Biochemist: The target is a HotDog ACOT-type domain-containing protein from the Terrabacteria group: MSEARMLEIIFPANTNNLGTAFGGHILSLMDKAASIAAVRHCRKTVVTVSMDTVTFHVPIKVGDAVNLYAQVVKVGRTSMHIQVDVHKENLATAEQVLATSGRFVFVALDAEGKPTPVPPLDHVHD

The starting binder is: DEEEDEEEEEEIEKVLKKMLKILKESGDGEAFKELLKIMYKEFKKSYKKIMKNNPGLSEEEKKSLKETFKSIFMRNAYIIAELVKKRKEKKQ

Here is the predicted structure of the unmutated complex.
């Protein structure tokens, strides 16, 4: 399946005064992971069209690792729907928790910058 | 927050004008601008959905999310502008 994993550490520059990671920073990481999954699916230039059902479940703290998993879960004619799950890991205790989740929609572009068809999903489960 | 929406729309329009100017008239400048306006509308919908899913976000968190949305939108604009530029270079 078309997917991507990213591992990042949260540094103070990306946190508020209480050491909590900015939601915008987490969202930007999710978009990057999703874009890689989208490119792997279609091997074309992609752009983000929407971000849906983004939910910040628990805070992420400075010094936590974040493990992002992006997976293409649905396709349209030119669009790819990517589920992104962000697990935080406390590096001192090894505890992991789903901290943020969301669904991204990407569209593939041709060499002229116009939307172009993407491959179907070729993997069916359940 | 209509005042914030007007300021963001004005900034985006300024960027769109710069990109079109740099790319020179491809013959599709209006279609390019129209595409980005549609994407901006979709981003506004996405922002509202995130606010609905996450009630009680602080103003600092809202500002952080808006900054990321702007960044992603500007990257979209840059990507499309570069594709149009490369197409024009091939015609030379």
């Amino acid at each position: 399946m078309s997917e991507a994993r990213m591992l990042e550490i949260i540094f103070p520059a990306n946190t508020n005064n209480l050491g909590t990671a900015f939601g915008g920073h987490i969202l930007s990481l999710m978009d990057k992971a999703a874009s890689i999954a989208a490119v792997r699916h279609c091997r074309k230039t992609v752009v983000t069209v929407s971000m849906d059902t983004v939910t910040f479940h628990v805070p992420i703290k400075v010094g936590d690792a974040v493990n992002l998993y992006a997976q293409v879960v649905k396709v349209g004619r030119t669009s790819m729907h990517i589920q992104v799950d962000v697990h935080k890991e406390n590096l001192a205790t090894a505890e992991q928790v789903l901290a943020t989740s969301g669904r991204f929609v990407f569209v593939a572009l041709d060499a002229e910058g116009k939307p172009t068809p993407v491959p179907p999903l070729d993997h069916v489960h359940d | 927050d209509e005042e914030e929406d007007e300021e963001e729309e004005e900034e985006i329009e300024k960027v769109l004008k710069k990109m079109l100017k740099i790319l020179k008239e491809s013959g599709d400048g209006e279609a390019f601008k129209e595409l980005l306006k549609i994407m901006y509308k979709e981003f506004k919908k996405s922002y509202k959905k995130i606010m609905k899913n996450n009630p009680g976000l602080s103003e600092e968190e809202k500002k952080s999310l808006k900054e990321t949305f702007k960044s992603i939108f500007m990257r979209n604009a840059y990507i499309i502008a570069e594709l149009v530029k490369k197409r024009k270079e091939k015609k030379q």

Structural biologist: All structures and binding effects here are predicted by computation, not measured in a laboratory.

Biochemist: The first step is K49N/N53M/N54I/R87K. The binder's loop residue Asn54 hydrogen-bonds to the backbone of target Val54 and Phe56. Lys49 pairs with target Asp52, Arg87 meets target Glu112, and Asn53 makes little contact. What happens?

Structural biologist: Predicted affinity falls sharply. Ile54 still touches target Phe56, but its side chain cannot hydrogen-bond, a likely cost. The salt bridge also goes, and Lys87 sits near the target's like-charged Lys114.

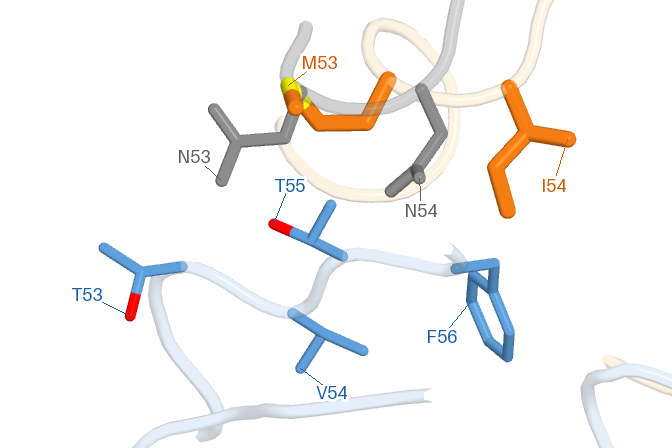
N54I and N53M beside target Thr53 to Phe56, with old side chains gray, new ones orange and target residues blue. These views use one predicted model apiece and draw its polar contacts as dashes; some don't hold up in repeat predictions, and the text doesn't count them.

Biochemist: And F43Q/N53G/L65M/F69V? In binder helix 2, Phe43 covers target Thr48, Val49 and Met51. In helix 3, Leu65 touches target Phe56, and Phe69 touches target Leu27 and Met51.

Structural biologist: The calculation disfavors it. Met65 gains contacts, but Gln43 trades packing for a backbone hydrogen bond and Val69 hardly reaches the target. Removing both rings probably leaves hydrophobic surface poorly covered.

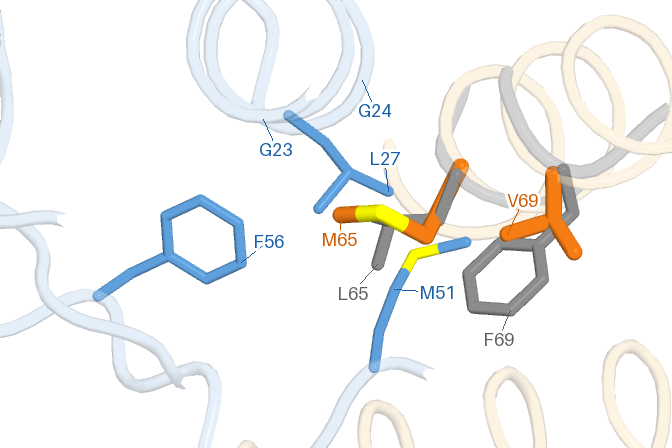
L65M and F69V near target Leu27, Met51 and Phe56.

Biochemist: What about S46T/E60R/N76E? Binder Ser46 and Asn76 bond to the backbone of target Met51 and Thr48, respectively, while Glu60 rests on target Phe22.

Structural biologist: That is a large predicted loss. Those contacts survive, but Glu76 brings negative charge close to target Asp31, so repulsion may contribute.

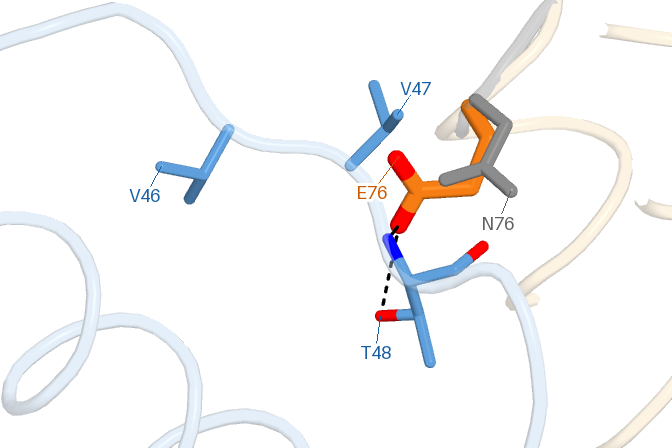
N76E beside target Val46, Val47 and Thr48.

Biochemist: Next is F43H/L65I/T68G. Besides the Phe43 and Leu65 contacts, this affects binder Thr68, which bonds to target Gly24 and lies against the helix carrying it.

Structural biologist: Predicted affinity is essentially unchanged, so the starting design remains the parent sequence. His43 keeps a ring against target Val49 and Met51 and bonds to the Thr48 backbone, while Ile65 adds target Gly23. These may offset Gly68's lost contacts.

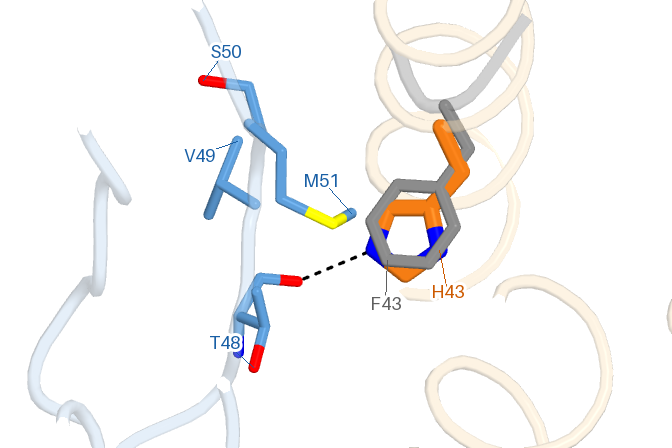
F43H beside target Thr48 to Met51.

Biochemist: How does E61S/L65Q/F69N fare? Binder Glu61 bonds to the backbone of target Gly23, and the other two meet the Leu27, Met51 and Phe56 patch.

Structural biologist: It is strongly disfavored by the calculation. Ser61 loses contact, and Asn69 leaves target Leu27. Burying two polar amides against greasy side chains is probably costly.

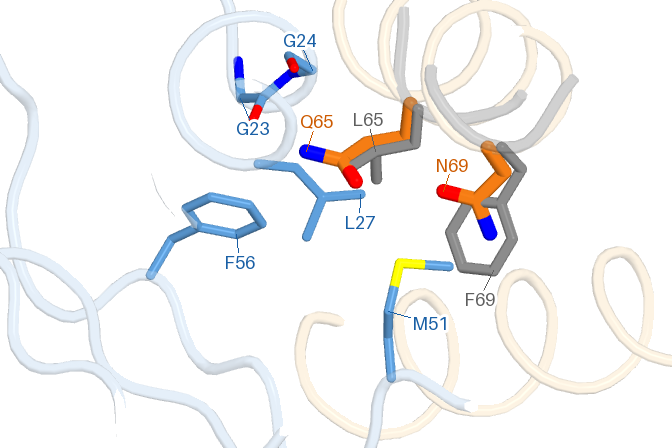
L65Q and F69N near target Leu27, Met51 and Phe56.

Biochemist: Take E42R/F43Y/T68Q/N76F. Binder Glu42 and Phe43 lean on target Val49, while Thr68 and Asn76 each bond to target backbone.

Structural biologist: Predicted affinity is lower. Tyr43 gains a bond to target Thr48 but leaves Met51, and Arg42 only grazes the surface. Gln68 and Phe76 keep packing without their hydrogen bonds, and Phe76 may leave the target's strand edge short of a partner.

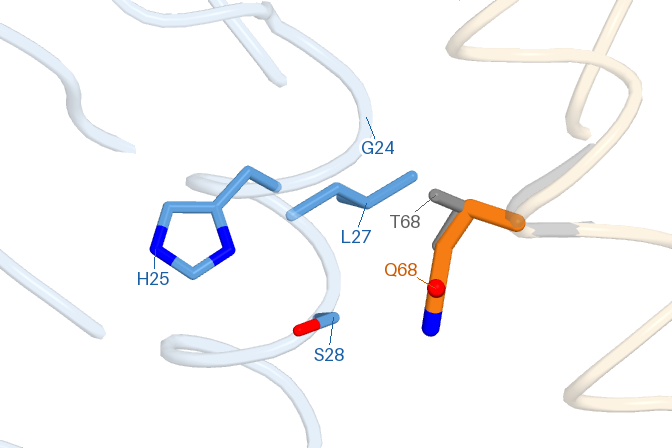
T68Q beside target Gly24, Leu27 and Ser28.

Biochemist: What of K49D/E60K/L65F/I79V? These binder positions contact target Asp52, Phe22, Phe56 and Val47, respectively.

Structural biologist: The mutations are predicted to diminish binding. Phe65 touches more of the target and Val79 shifts to target Thr45. Asp49 gains a backbone bond but faces target Asp52 with like charge, which may outweigh any extra packing.

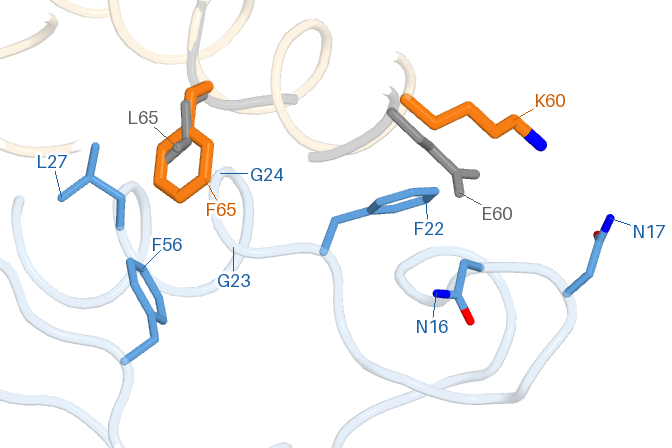
L65F and E60K near target Asn16, Phe22 and Phe56.

Biochemist: Now M39R/E60N/I72V/V84T. Binder Met39 covers target Val47, Glu60 meets Phe22, Ile72 spans Asp31, Thr48 and Met51, and Val84 skims Glu112.

Structural biologist: A steep predicted loss follows. Arg39 and Thr84 find no lasting partner, Asn60 only brushes target Phe22, and the shorter Val72 misses target Asp31. Thinner packing at several sites is the likely cause.

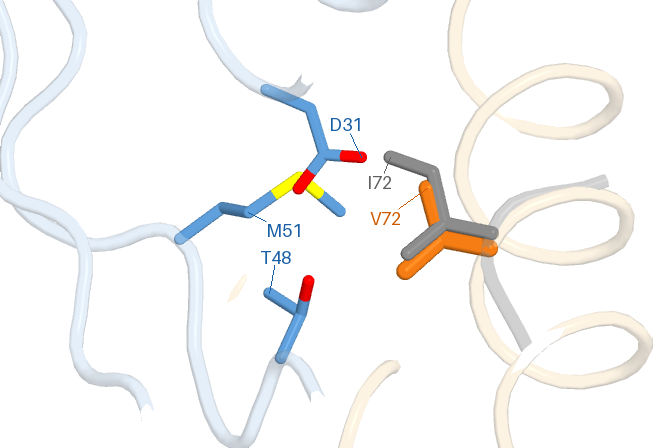
I72V beside target Asp31, Thr48 and Met51.

Biochemist: What does L16Y/F32L/N53R/L65I do? Binder Leu16, in helix 1, and Phe32 have no stable target contact. Asn53 grazes a target loop, and Leu65 meets target Phe56.

Structural biologist: Predicted affinity rises, and this becomes the parent sequence. Leu32 reaches target Gly113, the longer Arg53 lies against target Thr53, and Ile65 keeps Phe56. Tyr16 stays off the interface. Added contact at the edges may help, though no mutation is isolated.

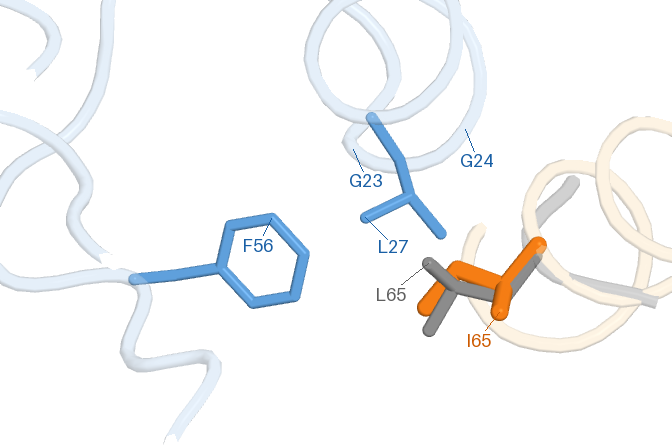
L65I near target Gly23, Leu27 and Phe56.

Biochemist: Then G29T/I38R/E61Q? Binder Gly29, in a loop, and Ile38 lack target partners, while Glu61 touches target Phe22 and bonds to Gly23.

Structural biologist: It is predicted to boost binding, so all three enter the parent sequence. Gln61 bonds to the backbone of both target Ala21 and Gly23, plausibly because an amide can donate as well as accept. Arg38 reaches target Val49, and binder Glu60 now bonds to target Asn16, so credit may be shared. Thr29 makes no lasting contact.

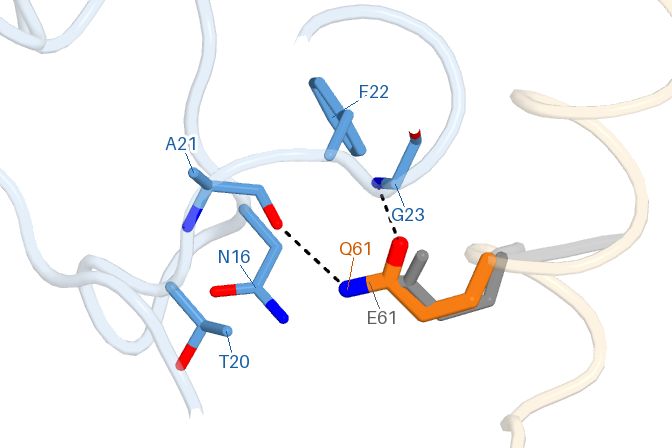
E61Q beside target Ala21, Phe22 and Gly23.

Biochemist: Consider M39I/E42N/K86L. Binder Met39 now covers target Val47 and Val49, Glu42 meets Val49 and Ser50, and Lys86 has no partner.

Structural biologist: Predicted affinity holds level, and the parent sequence stays. Ile39 keeps target Val49 and Asn42 keeps both contacts, probably preserving enough packing. Binder Lys49 loses its salt bridge, while Arg87 gains one to target Glu112.

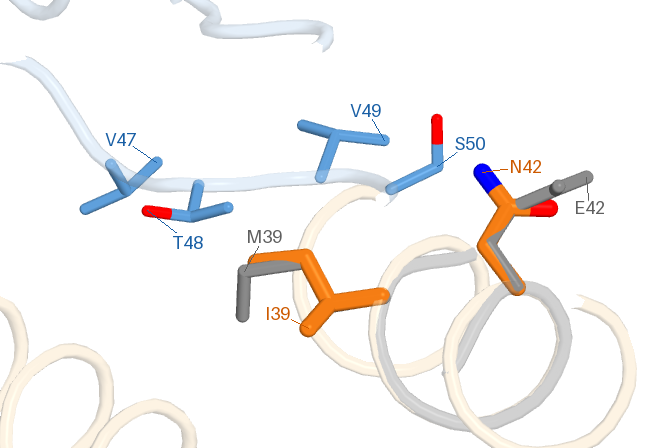
M39I and E42N along target Val47 to Ser50.

Biochemist: And E34K/M39I/T68A? Binder Glu34 is off the interface, Met39 covers the two target valines, and Thr68 bonds to target Gly24.

Structural biologist: The calculation shows no real difference, so nothing carries forward. Ile39 touches both valines, and Ala68 still meets target Gly24 and Leu27. As with glycine earlier, the threonine's hydrogen bond appears dispensable.

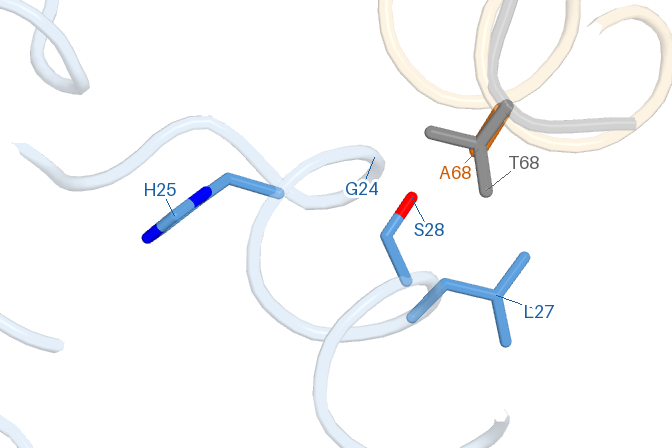
T68A beside target Gly24, Leu27 and Ser28.

Biochemist: How about E42M/K49Y/E60D/I65R? Binder Glu42 meets target Val49 and Ser50, Lys49 pairs with Asp52, Glu60 bonds to Asn16, and Ile65 touches Gly23 and Phe56.

Structural biologist: Predicted affinity is much lower. Tyr49 loses contact, the shorter Asp60 misses target Asn16, and Arg65 places a charge by target Phe56. That last change probably suits the hydrophobic patch poorly.

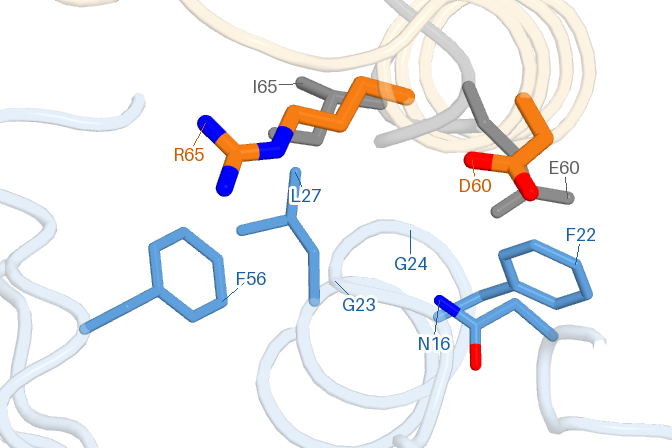
I65R and E60D near target Asn16, Phe22 and Phe56.

Biochemist: What follows from K49R/R53Y/E60N/N76H? Binder Lys49 pairs with target Asp52, and Arg53, Glu60 and Asn76 bond to target Thr55, Asn16 and Thr48.

Structural biologist: A predicted loss. Arg49 keeps the salt bridge and His76 still bonds to target Thr48, although binder Arg75 no longer does. Tyr53 and Asn60 drop their hydrogen bonds to the target's loops, which may explain it.

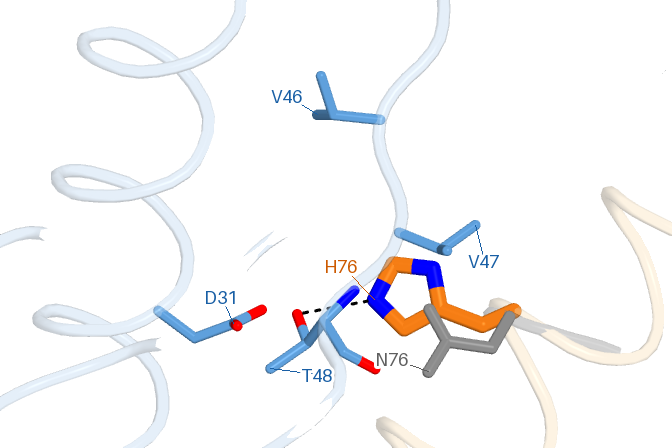
N76H near target Asp31, Val47 and Thr48.

Biochemist: Take Q61W/S64L/I65Y. Binder Gln61 and Ser64 bond to the target backbone between Ala21 and Gly24, with Ile65 packed alongside.

Structural biologist: The calculation strongly disfavors this. Trp61 and Tyr65 still touch the target, but Leu64 does not, and the backbone bonds from 61 and 64 vanish. Bulk seems a poor substitute for close polar pairing here.

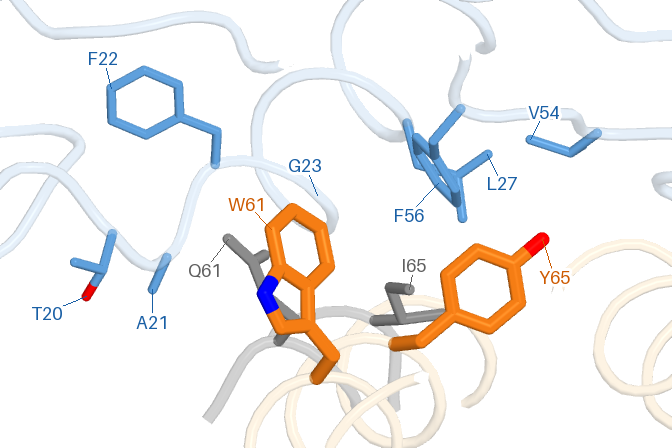
Q61W and I65Y near target Phe22, Gly23 and Phe56.

Biochemist: And M39Y/F43V/R53P/R75F? Binder Met39 and Phe43 cover the target strand around Val49, Arg53 bonds to Thr55, and Arg75 engages Asp31 and Thr48.

Structural biologist: Predicted affinity falls a long way. Tyr39 gains a backbone bond, but Val43 and Phe75 lose contact, probably costing central packing and a salt bridge. Proline may also distort binder helix 2.

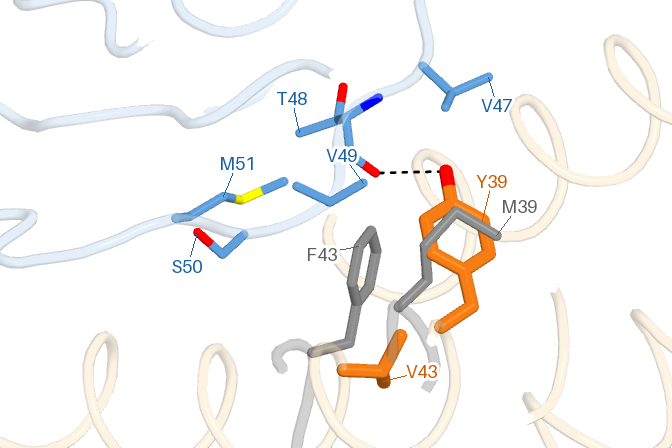
M39Y and F43V along target Val47 to Met51.

Biochemist: What about F43Y/N54M/I65L? Binder Phe43 covers target Thr48, Val49 and Met51, Asn54 makes two backbone bonds, and Ile65 touches target Gly23 and Phe56.

Structural biologist: This is predicted to diminish binding greatly. Leu65 adds target Leu27, but Tyr43 scarcely reaches Val49. Met54, like isoleucine earlier, keeps target Phe56 without the hydrogen bonds, again suggesting that the amide matters.

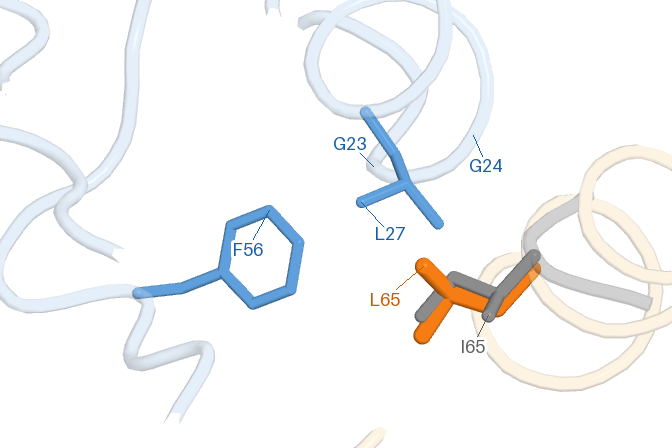
I65L near target Gly23, Leu27 and Phe56.

Biochemist: Next is R75G/L83N/R87N, along binder helix 3. Arg75 pairs with target Asp31, Leu83 rests on Leu109 and Gly113, and Arg87 bonds to the Glu112 backbone.

Structural biologist: Predicted affinity is lower. Gly75 has no partner, Asn83 makes only glancing contacts, and Asn87 loses the hydrogen bond. Together they probably loosen this end of the helix from the target.

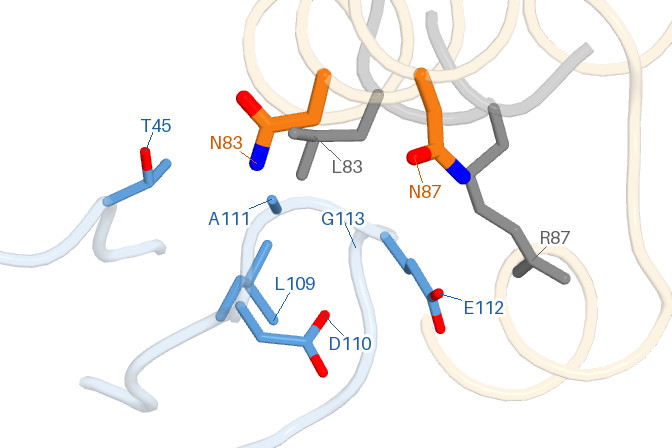
L83N and R87N near target Leu109, Glu112 and Gly113.

Biochemist: Which design comes out best overall?

Structural biologist: The one carrying L16Y/F32L/N53R/L65I and G29T/I38R/E61Q. Its predicted affinity is higher than the starting design's, and its interface is modelled with confidence: DEEEDEEEEEEIEKVYKKMLKILKESGDTEALKELLKRMYKEFKKSYKKIMKRNPGLSEEQKKSIKETFKSIFMRNAYIIAELVKKRKEKKQ

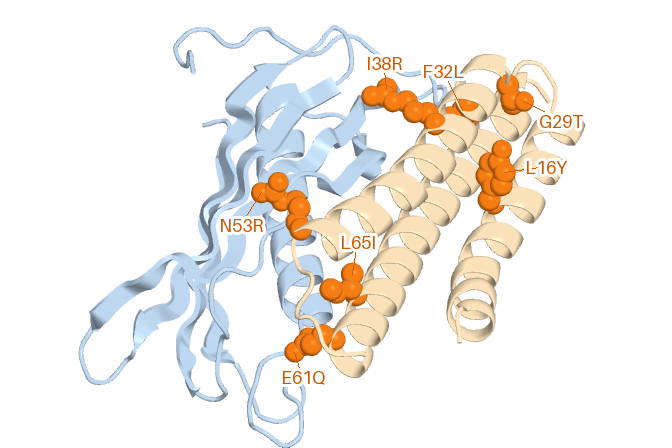
The final complex, with the target pale blue, the binder pale orange and side chains that differ from the start as orange spheres.

Biochemist: So what does this target want from a binder?

Structural biologist: The predictions favor hydrophobic packing from helices 2 and 3, bordered by hydrogen bonds to target backbone, though grouped mutations make each assignment an inference. Binder Phe43, Ile65, Phe69 and Ile72 cover the surface around target Leu27, Val49, Met51 and Phe56. Position 39 takes methionine or isoleucine, and Leu83 suits target Leu109. Histidine appears tolerable at 43, and small residues at 68.

For polar contacts, the predictions favor binder Asn54, Gln61, Ser64 and Asn76 against target backbone, Arg53 and Glu60 reaching the target's loops, and Arg75 opposite target Asp31. They argue against acidic residues facing target Asp31 or Asp52, polar residues at binder positions 65 and 69, small ones at 43, and trading the backbone bonds at 54, 61 or 64 for hydrophobic bulk.